User: A lysine on one of the target's helices meets the starting binder's first helix, its second helix and the loop between them. The target is ATP synthase subunit delta from Bacteroidota, possibly just one domain, and the binder is a 63-residue minibinder.

Target: MSSHRAATRYAKSMIELARDEKILDEVYNDMMLFSAVIEQNRVFAVMLKNPIIKHDKKRKILHALFDKRMQKLSILAFDLVTKKNRENILNEIAAEFQVQYNTIKGLQVADITTTIDLDDDLRMKFNELVEEISGKKASLNEIIDESIVGGFILNVGDRRLDQSIKSQLNNIRRELTN

Starting binder: EIKLNFPVTEESLKELEELEEEIEAQLAESPSDSERDKRLIELYAAAVDASMAVKAEMKRRRQ

Modelled complex:
């Protein structure tokens, strides 16, 4: 069985259990937290894939990091996956959970790139803009990139709205060289 | 319960990464579940937490 098919199956089971216990949103936040740790800590990501480290040690590490930060259902799921020697695909399980969650919620994933952190007012306005563009409520990925100089870049599915100062300056330069 | 407090610097991230790698190597070589393994696991988790905290603060400061 491919790692993707296994991850899909684990994620589906977790979603069903989380929905039954009425904690779907909480478990979603746990999957986002796990994905963030993997993305931001390369050595931790490598540790989970290291076949020489015994599964029980990996399980204890996961408990030490997450036991007081996640739902018990999330911790139990990590335990079960690790006991089956599948902890190497935990990142794929977390990612697939997020995909299936967004499908169930009817959410449109959108990337919003700015030079500063969004406050609640700007966040609300970007949520409204994504909804206007897509017809779906937004799930925003907030990206800070100072290279755009200012303004914003919004990616909604295959559509890109570039209102960055960098692009406006480049447009002015092109018109001046004509 | 181990908490590590590091300065918010790139050097701290390098030191934490090296600590994580060293602990990972020692956990890979140990064949037994011992008090030493328990301390190593706690220290590993604290190093991961500290690394994440330093990175989060660096992101906040670069605004």
């Amino acid at each position: 069985m491919s790692s993707h098919r296994a991850a899909t199956r684990y994620a589906k089971s977790m979603i069903e259990l989380a929905r039954d216990e009425k904690i779907l949103d909480e478990v979603y936040n746990d999957m986002m937290l796990f994905s963030a740790v993997i993305e931001q800590n390369r050595v931790f990501a490598v540790m989970l894939k290291n076949p020489i480290i015994k599964h029980d040690k990996k399980r204890k590490i996961l408990h030490a990091l997450f036991d007081k930060r996640m739902q018990k259902l999330s911790i139990l799921a990590f335990d079960l996956v690790t006991k089956k020697n599948r902890e190497n695909i935990l990142n794929e399980i977390a990612a697939e959970f997020q995909v299936q969650y967004n499908t169930i919620k009817g959410l449109q994933v959108a990337d919003i790139t700015t030079t500063i952190d969004l406050d609640d007012d700007l966040r609300m306005k970007f949520n409204e803009l994504v909804e206007e563009i897509s017809g779906k409520k937004a799930s925003l990925n907030e990206i800070i990139d100072e290279s755009i100089v200012g303004g914003f870049i919004l990616n909604v599915g295959d559509r890109r709205l570039d209102q960055s100062i960098k692009s406006q300056l480049n447009n002015i330069r092109r018109e001046l060289t004509n | 319960e181990i908490k590590l407090n590091f300065p918010v610097t790139e050097e701290s991230l390098k030191e934490l990464e090296e600590l994580e790698e060293e602990i990972e190597a020692q956990l890979a070589e140990s064949p037994s579940d011992s008090e030493r393994d328990k301390r190593l696991i706690e220290l590993y988790a604290a190093a991961v937490d500290a690394s994440m905290a330093v990175k989060a603060e660096m992101k906040r400061r670069r605004q």

What surrounds that lysine?

Model: It is K57, and the target's K54 and K60 add positive charge nearby. Beside them, the target's V43, M47, I61 and L65 form a nonpolar surface. All structures and binding effects here come from prediction, with no laboratory measurement behind them.

User: Can T9D with D49A be regarded as beneficial for engaging the target?

Model: No, the pair is predicted to be inconsequential, so the starting design remains the running best. Binder position 9, in a loop, makes no lasting target contact either way. On the second helix, D49 forms a salt bridge with the target's R69, whereas alanine only grazes R69 and L65. That bridge appears dispensable.

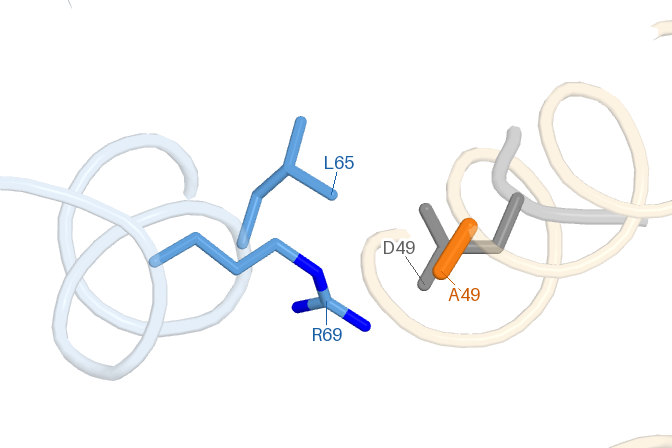
D49A beside the target's L65 and R69, with the old side chain gray, the new one orange and target residues blue. These views use one predicted model apiece and draw its polar contacts as dashes; the discussion ignores those that don't recur across predictions.

User: True or false: the variant with D37Y and D49Q binds less tightly than the running best.

Model: True, predicted binding is far weaker, and both edits are dropped. They remove the second helix's salt bridges from D37 to the target's K57 and from D49 to R69. The variant cannot be placed reliably, so its new contacts are unknown. Since position 49 tolerates alanine, I suspect the bulky, uncharged tyrosine, though neither edit is tried alone.

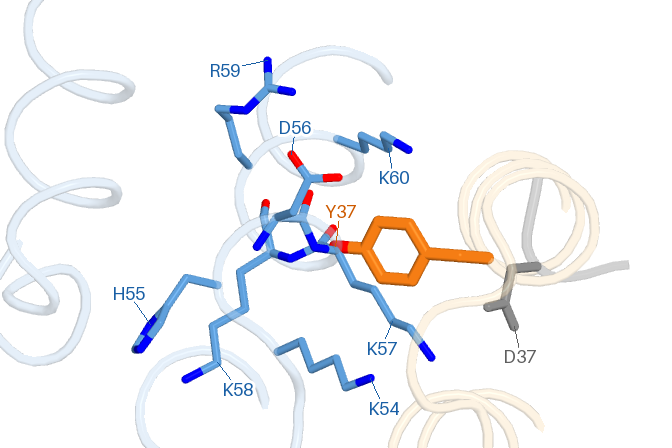
D37Y laid onto the earlier design's pose, near the target's K54, D56, K57 and K60.

User: Are D37E and I41V together a gain-of-affinity change?

Model: Yes, predicted affinity improves, and this becomes the running best. Both sit on the second helix. The longer E37 keeps the salt bridge to the target's K57 and also pairs with K60, lying against it. The smaller V41 gives up K57 but still rests on K60 and I61. Elsewhere, the binder's L27 gains the target's I61, while its A28 leaves I52. A carboxylate reaching both lysines is a plausible benefit, but the credit belongs to the pair.

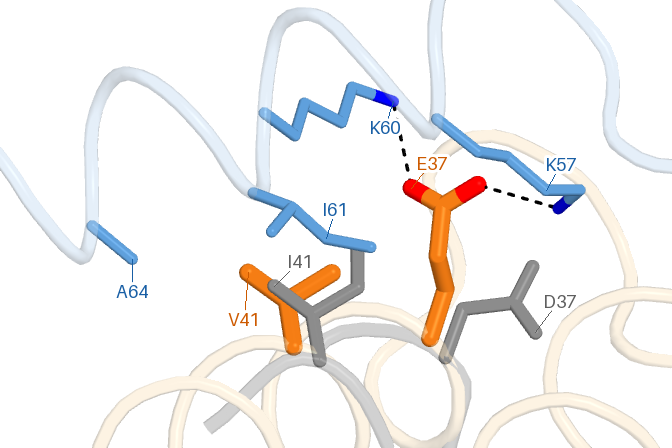
D37E and I41V with the target's K57, K60, I61 and A64.

User: Can L27M be regarded as beneficial?

Model: No, it is predicted to be detrimental and is not kept. Leucine and methionine both lie against the target's I61 from the first helix, so the contacts do not explain the loss. Branched leucine may simply fit better than a flexible chain.

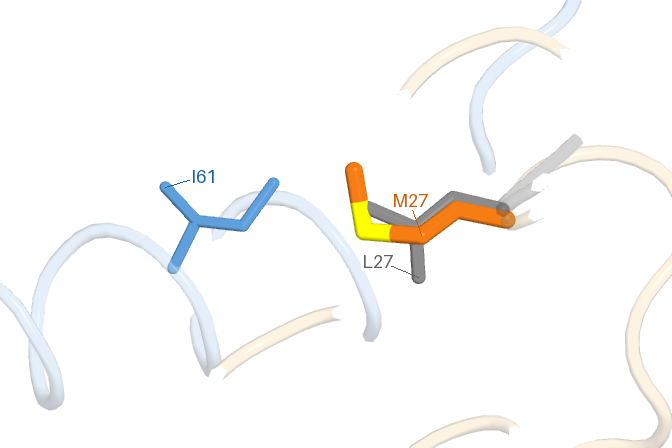
L27M next to the target's I61.

User: True or false: E20R with Y44F binds less tightly than the running best.

Model: True, the computed loss is large, and neither edit stays. In the running best, E20 on the first helix hydrogen-bonds to the target's N41 and touches V43, while Y44 on the second helix covers the target's M47 and I61. The variant yields no trustworthy complex. Reversing a charge or removing the tyrosine hydroxyl could be responsible, and this pair cannot separate the two.

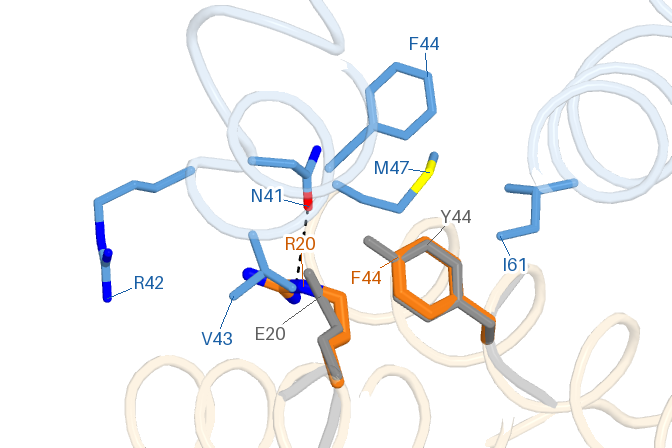
Binder edits E20R and Y44F among the target's N41, V43, F44, M47 and I61.

User: Is E21L a gain-of-affinity substitution?

Model: Yes, modelled affinity rises, making this the new running best. On the first helix, E21 forms a salt bridge with the target's R42 and leans on V43. Leucine retains only V43. An exposed salt bridge often contributes little because water competes for both charges, so a nonpolar partner for the valine is probably worth more.

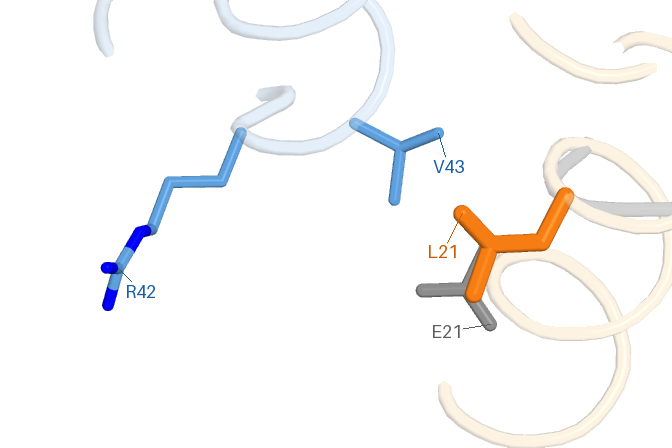
E21L beside the target's R42 and V43.

User: Can E24R be regarded as beneficial?

Model: No, it is predicted to be strongly detrimental and is discarded. E24, on the first helix, lies against the target's M47 and I53 and hydrogen-bonds to N50. Arginine keeps the nonpolar contacts but loses that bond, and the binder's Y44 slips off M47. The longer, positive side chain seems to disturb both its polar partner and the neighboring packing.

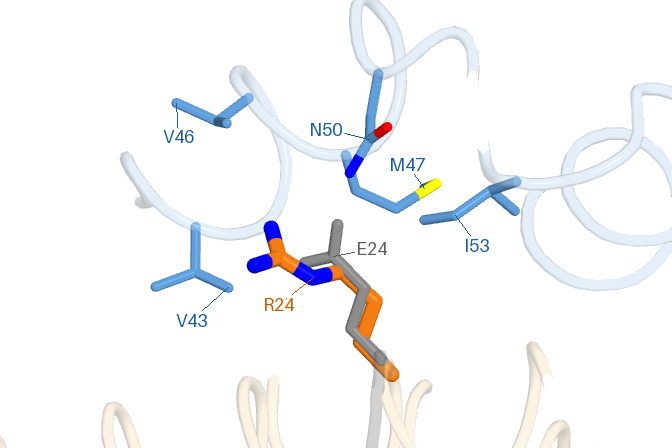
E24R with the target's V43, M47, N50 and I53.

User: True or false: the K14E variant binds less tightly than the running best.

Model: False, predicted binding is roughly equal, and K14 stays. Neither side chain at this first-helix position makes steady contact with the target, which probably explains why a charge reversal matters so little.

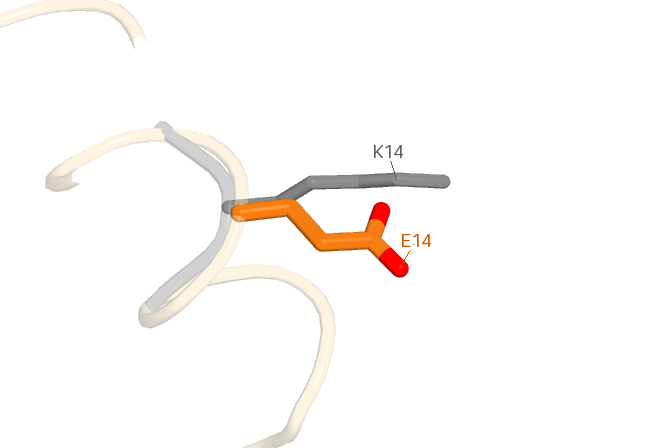
K14E, with no target residue close enough to draw.

User: Is Y44M a gain-of-affinity substitution?

Model: No, it reduces predicted affinity, so tyrosine stays. The binder's Y44 spans the target's F44, M47 and I61, while methionine reaches only I61. The binder's V48 picks up the target's F44, evidently without making up the difference. A broad ring seems to cover this nonpolar patch better than a narrow chain.

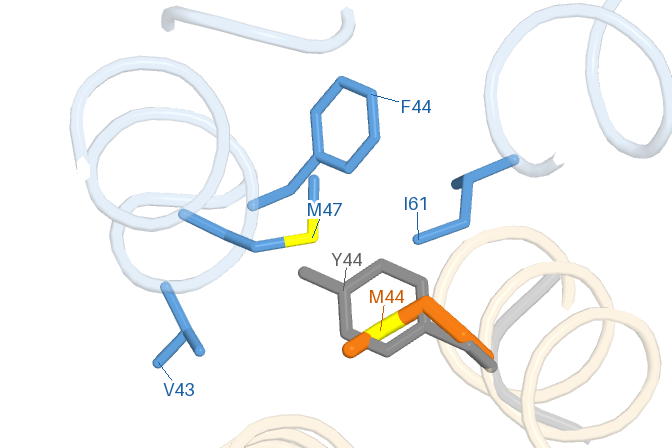
Binder edit Y44M facing the target's V43, F44, M47 and I61.

User: Can E17D with S32D be regarded as beneficial?

Model: Yes, the pair is predicted to be beneficial and becomes the running best. Position 17, on the first helix, touches the target's V43 before and after. In the loop, S32 only brushes the target's K54 and K57, whereas aspartate forms salt bridges with both and nestles against K54. That charge match is the likelier source of the gain, although it is not isolated.

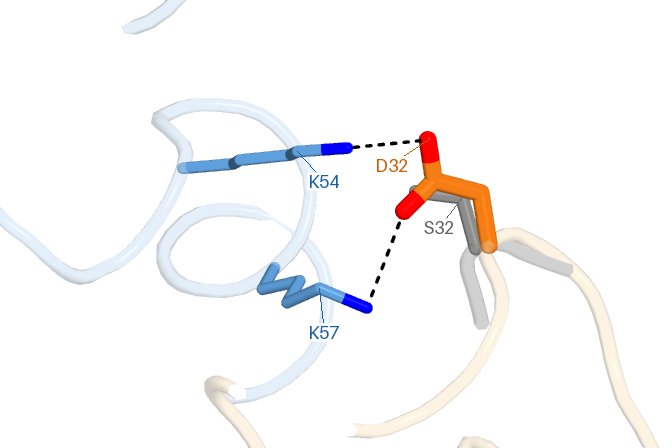
S32D beside the target's K54 and K57.

User: True or false: E20K with D49E binds less tightly than the running best.

Model: False, computed binding is about level, and the running best stands. The binder's K20 retains glutamate's hydrogen bond to the target's N41 and its contact with V43. E49 loses the salt bridge to R69 and only skims R69 and L65. Other contacts shift too: the binder's E24 loses its bond to the target's N50, while its V48 gains the target's F44. Position 20 can apparently carry positive charge, so charge alone is unlikely to explain the result for E20R with Y44F.

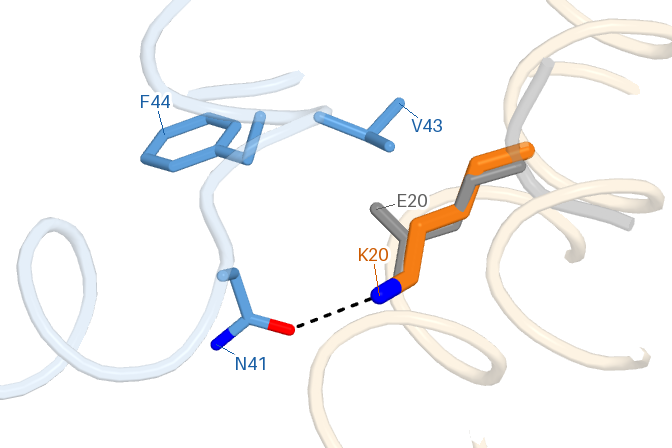
E20K near the target's N41, V43 and F44.

User: Are D33L and V41I together a gain-of-affinity change?

Model: No, predicted affinity falls sharply, and both are left out. In the running best, the loop's D33 pairs with the target's K60, despite lying near the like-charged D56, and V41 rests on K60 and I61. No dependable binding arrangement emerges for the variant. Leucine may suit this charged spot poorly, or isoleucine may crowd the neighboring E37. The starting design accommodates I41, so it is not unworkable in itself.

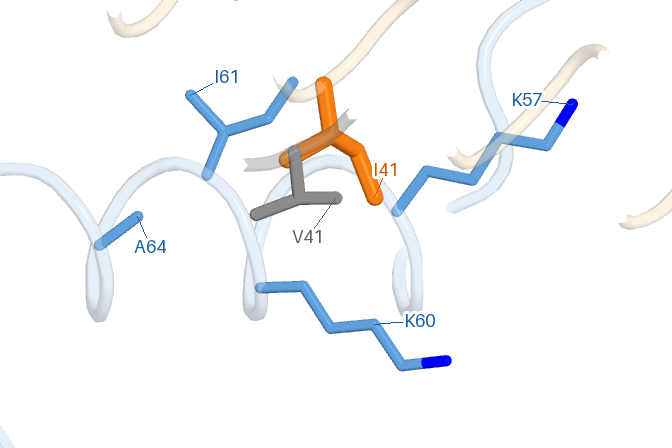
V41I with the target's K57, K60, I61 and A64.

User: Can S30E with V48L be regarded as beneficial?

Model: No, the pair is predicted to be detrimental and is not carried forward. The loop's S30 holds the target's K57 through both backbone and side-chain hydrogen bonds, and glutamate keeps only the backbone one. On the second helix, L48 adds the target's N41 and F44 to valine's contact with L65. However, the binder's E20 loses N41, its L27 loses I61, and its D32 no longer lies against K54. Either larger side chain could be nudging the interface out of place.

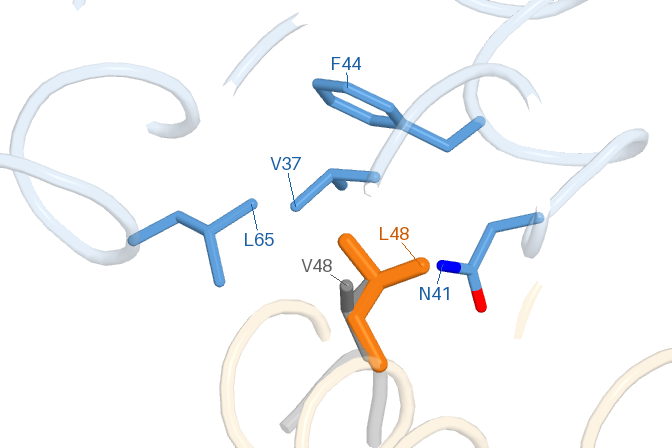
V48L among the target's V37, N41, F44 and L65.

User: True or false: E20M with D33G binds less tightly than the running best.

Model: False, binding is expected to be roughly equal, so nothing changes. M20 trades the hydrogen bond to the target's N41 for contact with F44 and still touches V43. G33 loses the salt bridge to the target's K60 but also removes a negative charge near D56. These trades may cancel. The result also suggests that losing this bridge is not enough to explain the drop for D33L with V41I.

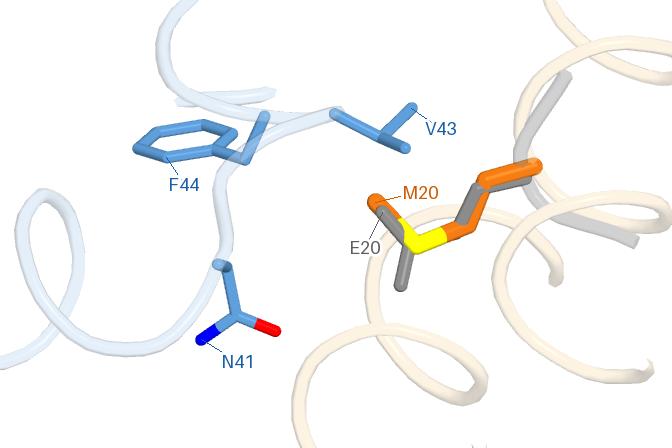
E20M beside the target's N41, V43 and F44.

User: Is S30Q a gain-of-affinity substitution?

Model: No, it lowers predicted affinity, and serine stays. Glutamine keeps the backbone hydrogen bond to the target's K57 but loses the side-chain one, and the binder's D32 stops resting on K54. The same losses accompany S30E, suggesting that a short side chain suits this loop better than a long one, charged or neutral.

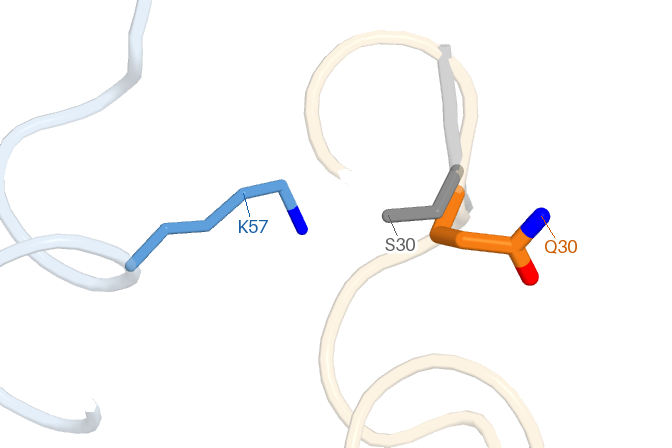
S30Q next to the target's K57.

User: Which design is best overall, and what does this target want?

Model: The best carries E17D, E21L, S32D, D37E and I41V, and is predicted to bind far better than the starting design, with a confidently modelled interface.

Final binder: EIKLNFPVTEESLKELDELELEIEAQLAESPDDSEREKRLVELYAAAVDASMAVKAEMKRRRQ

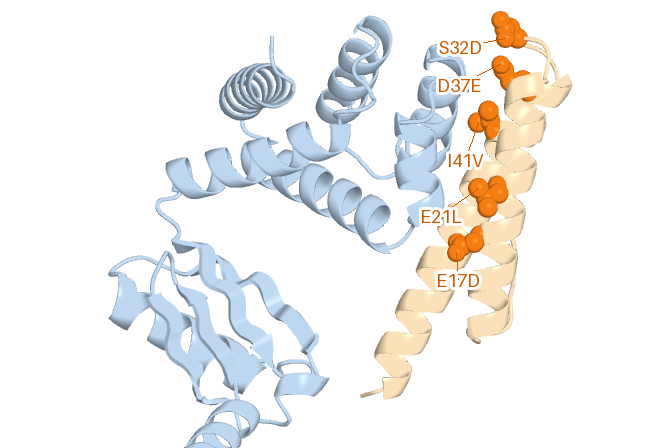
The final complex, with the target pale blue, the binder pale orange and side chains that differ from the start as orange spheres.

The predictions favor acidic side chains facing the target's K54, K57 and K60, supplied by the binder's D32 and E37, with the small S30 hydrogen-bonding to K57. D32 and E37 each arrive with a partner edit, so their individual value is inferred.

On the target's nonpolar surface, they favor binder leucines at 21 against V43 and at 27 against I61, tyrosine at 44 across M47 and I61, and, alongside E37, valine at 41. Glutamate suits position 24, beside the target's M47, I53 and N50. Binder positions 9, 14, 20 and 49 accept at least some changes.

They disfavor arginine at binder position 24, methionine at 27 or 44, and longer side chains at 30. The pairs D37Y with D49Q, E20R with Y44F, and D33L with V41I are also best avoided, though the responsible edit in each remains uncertain.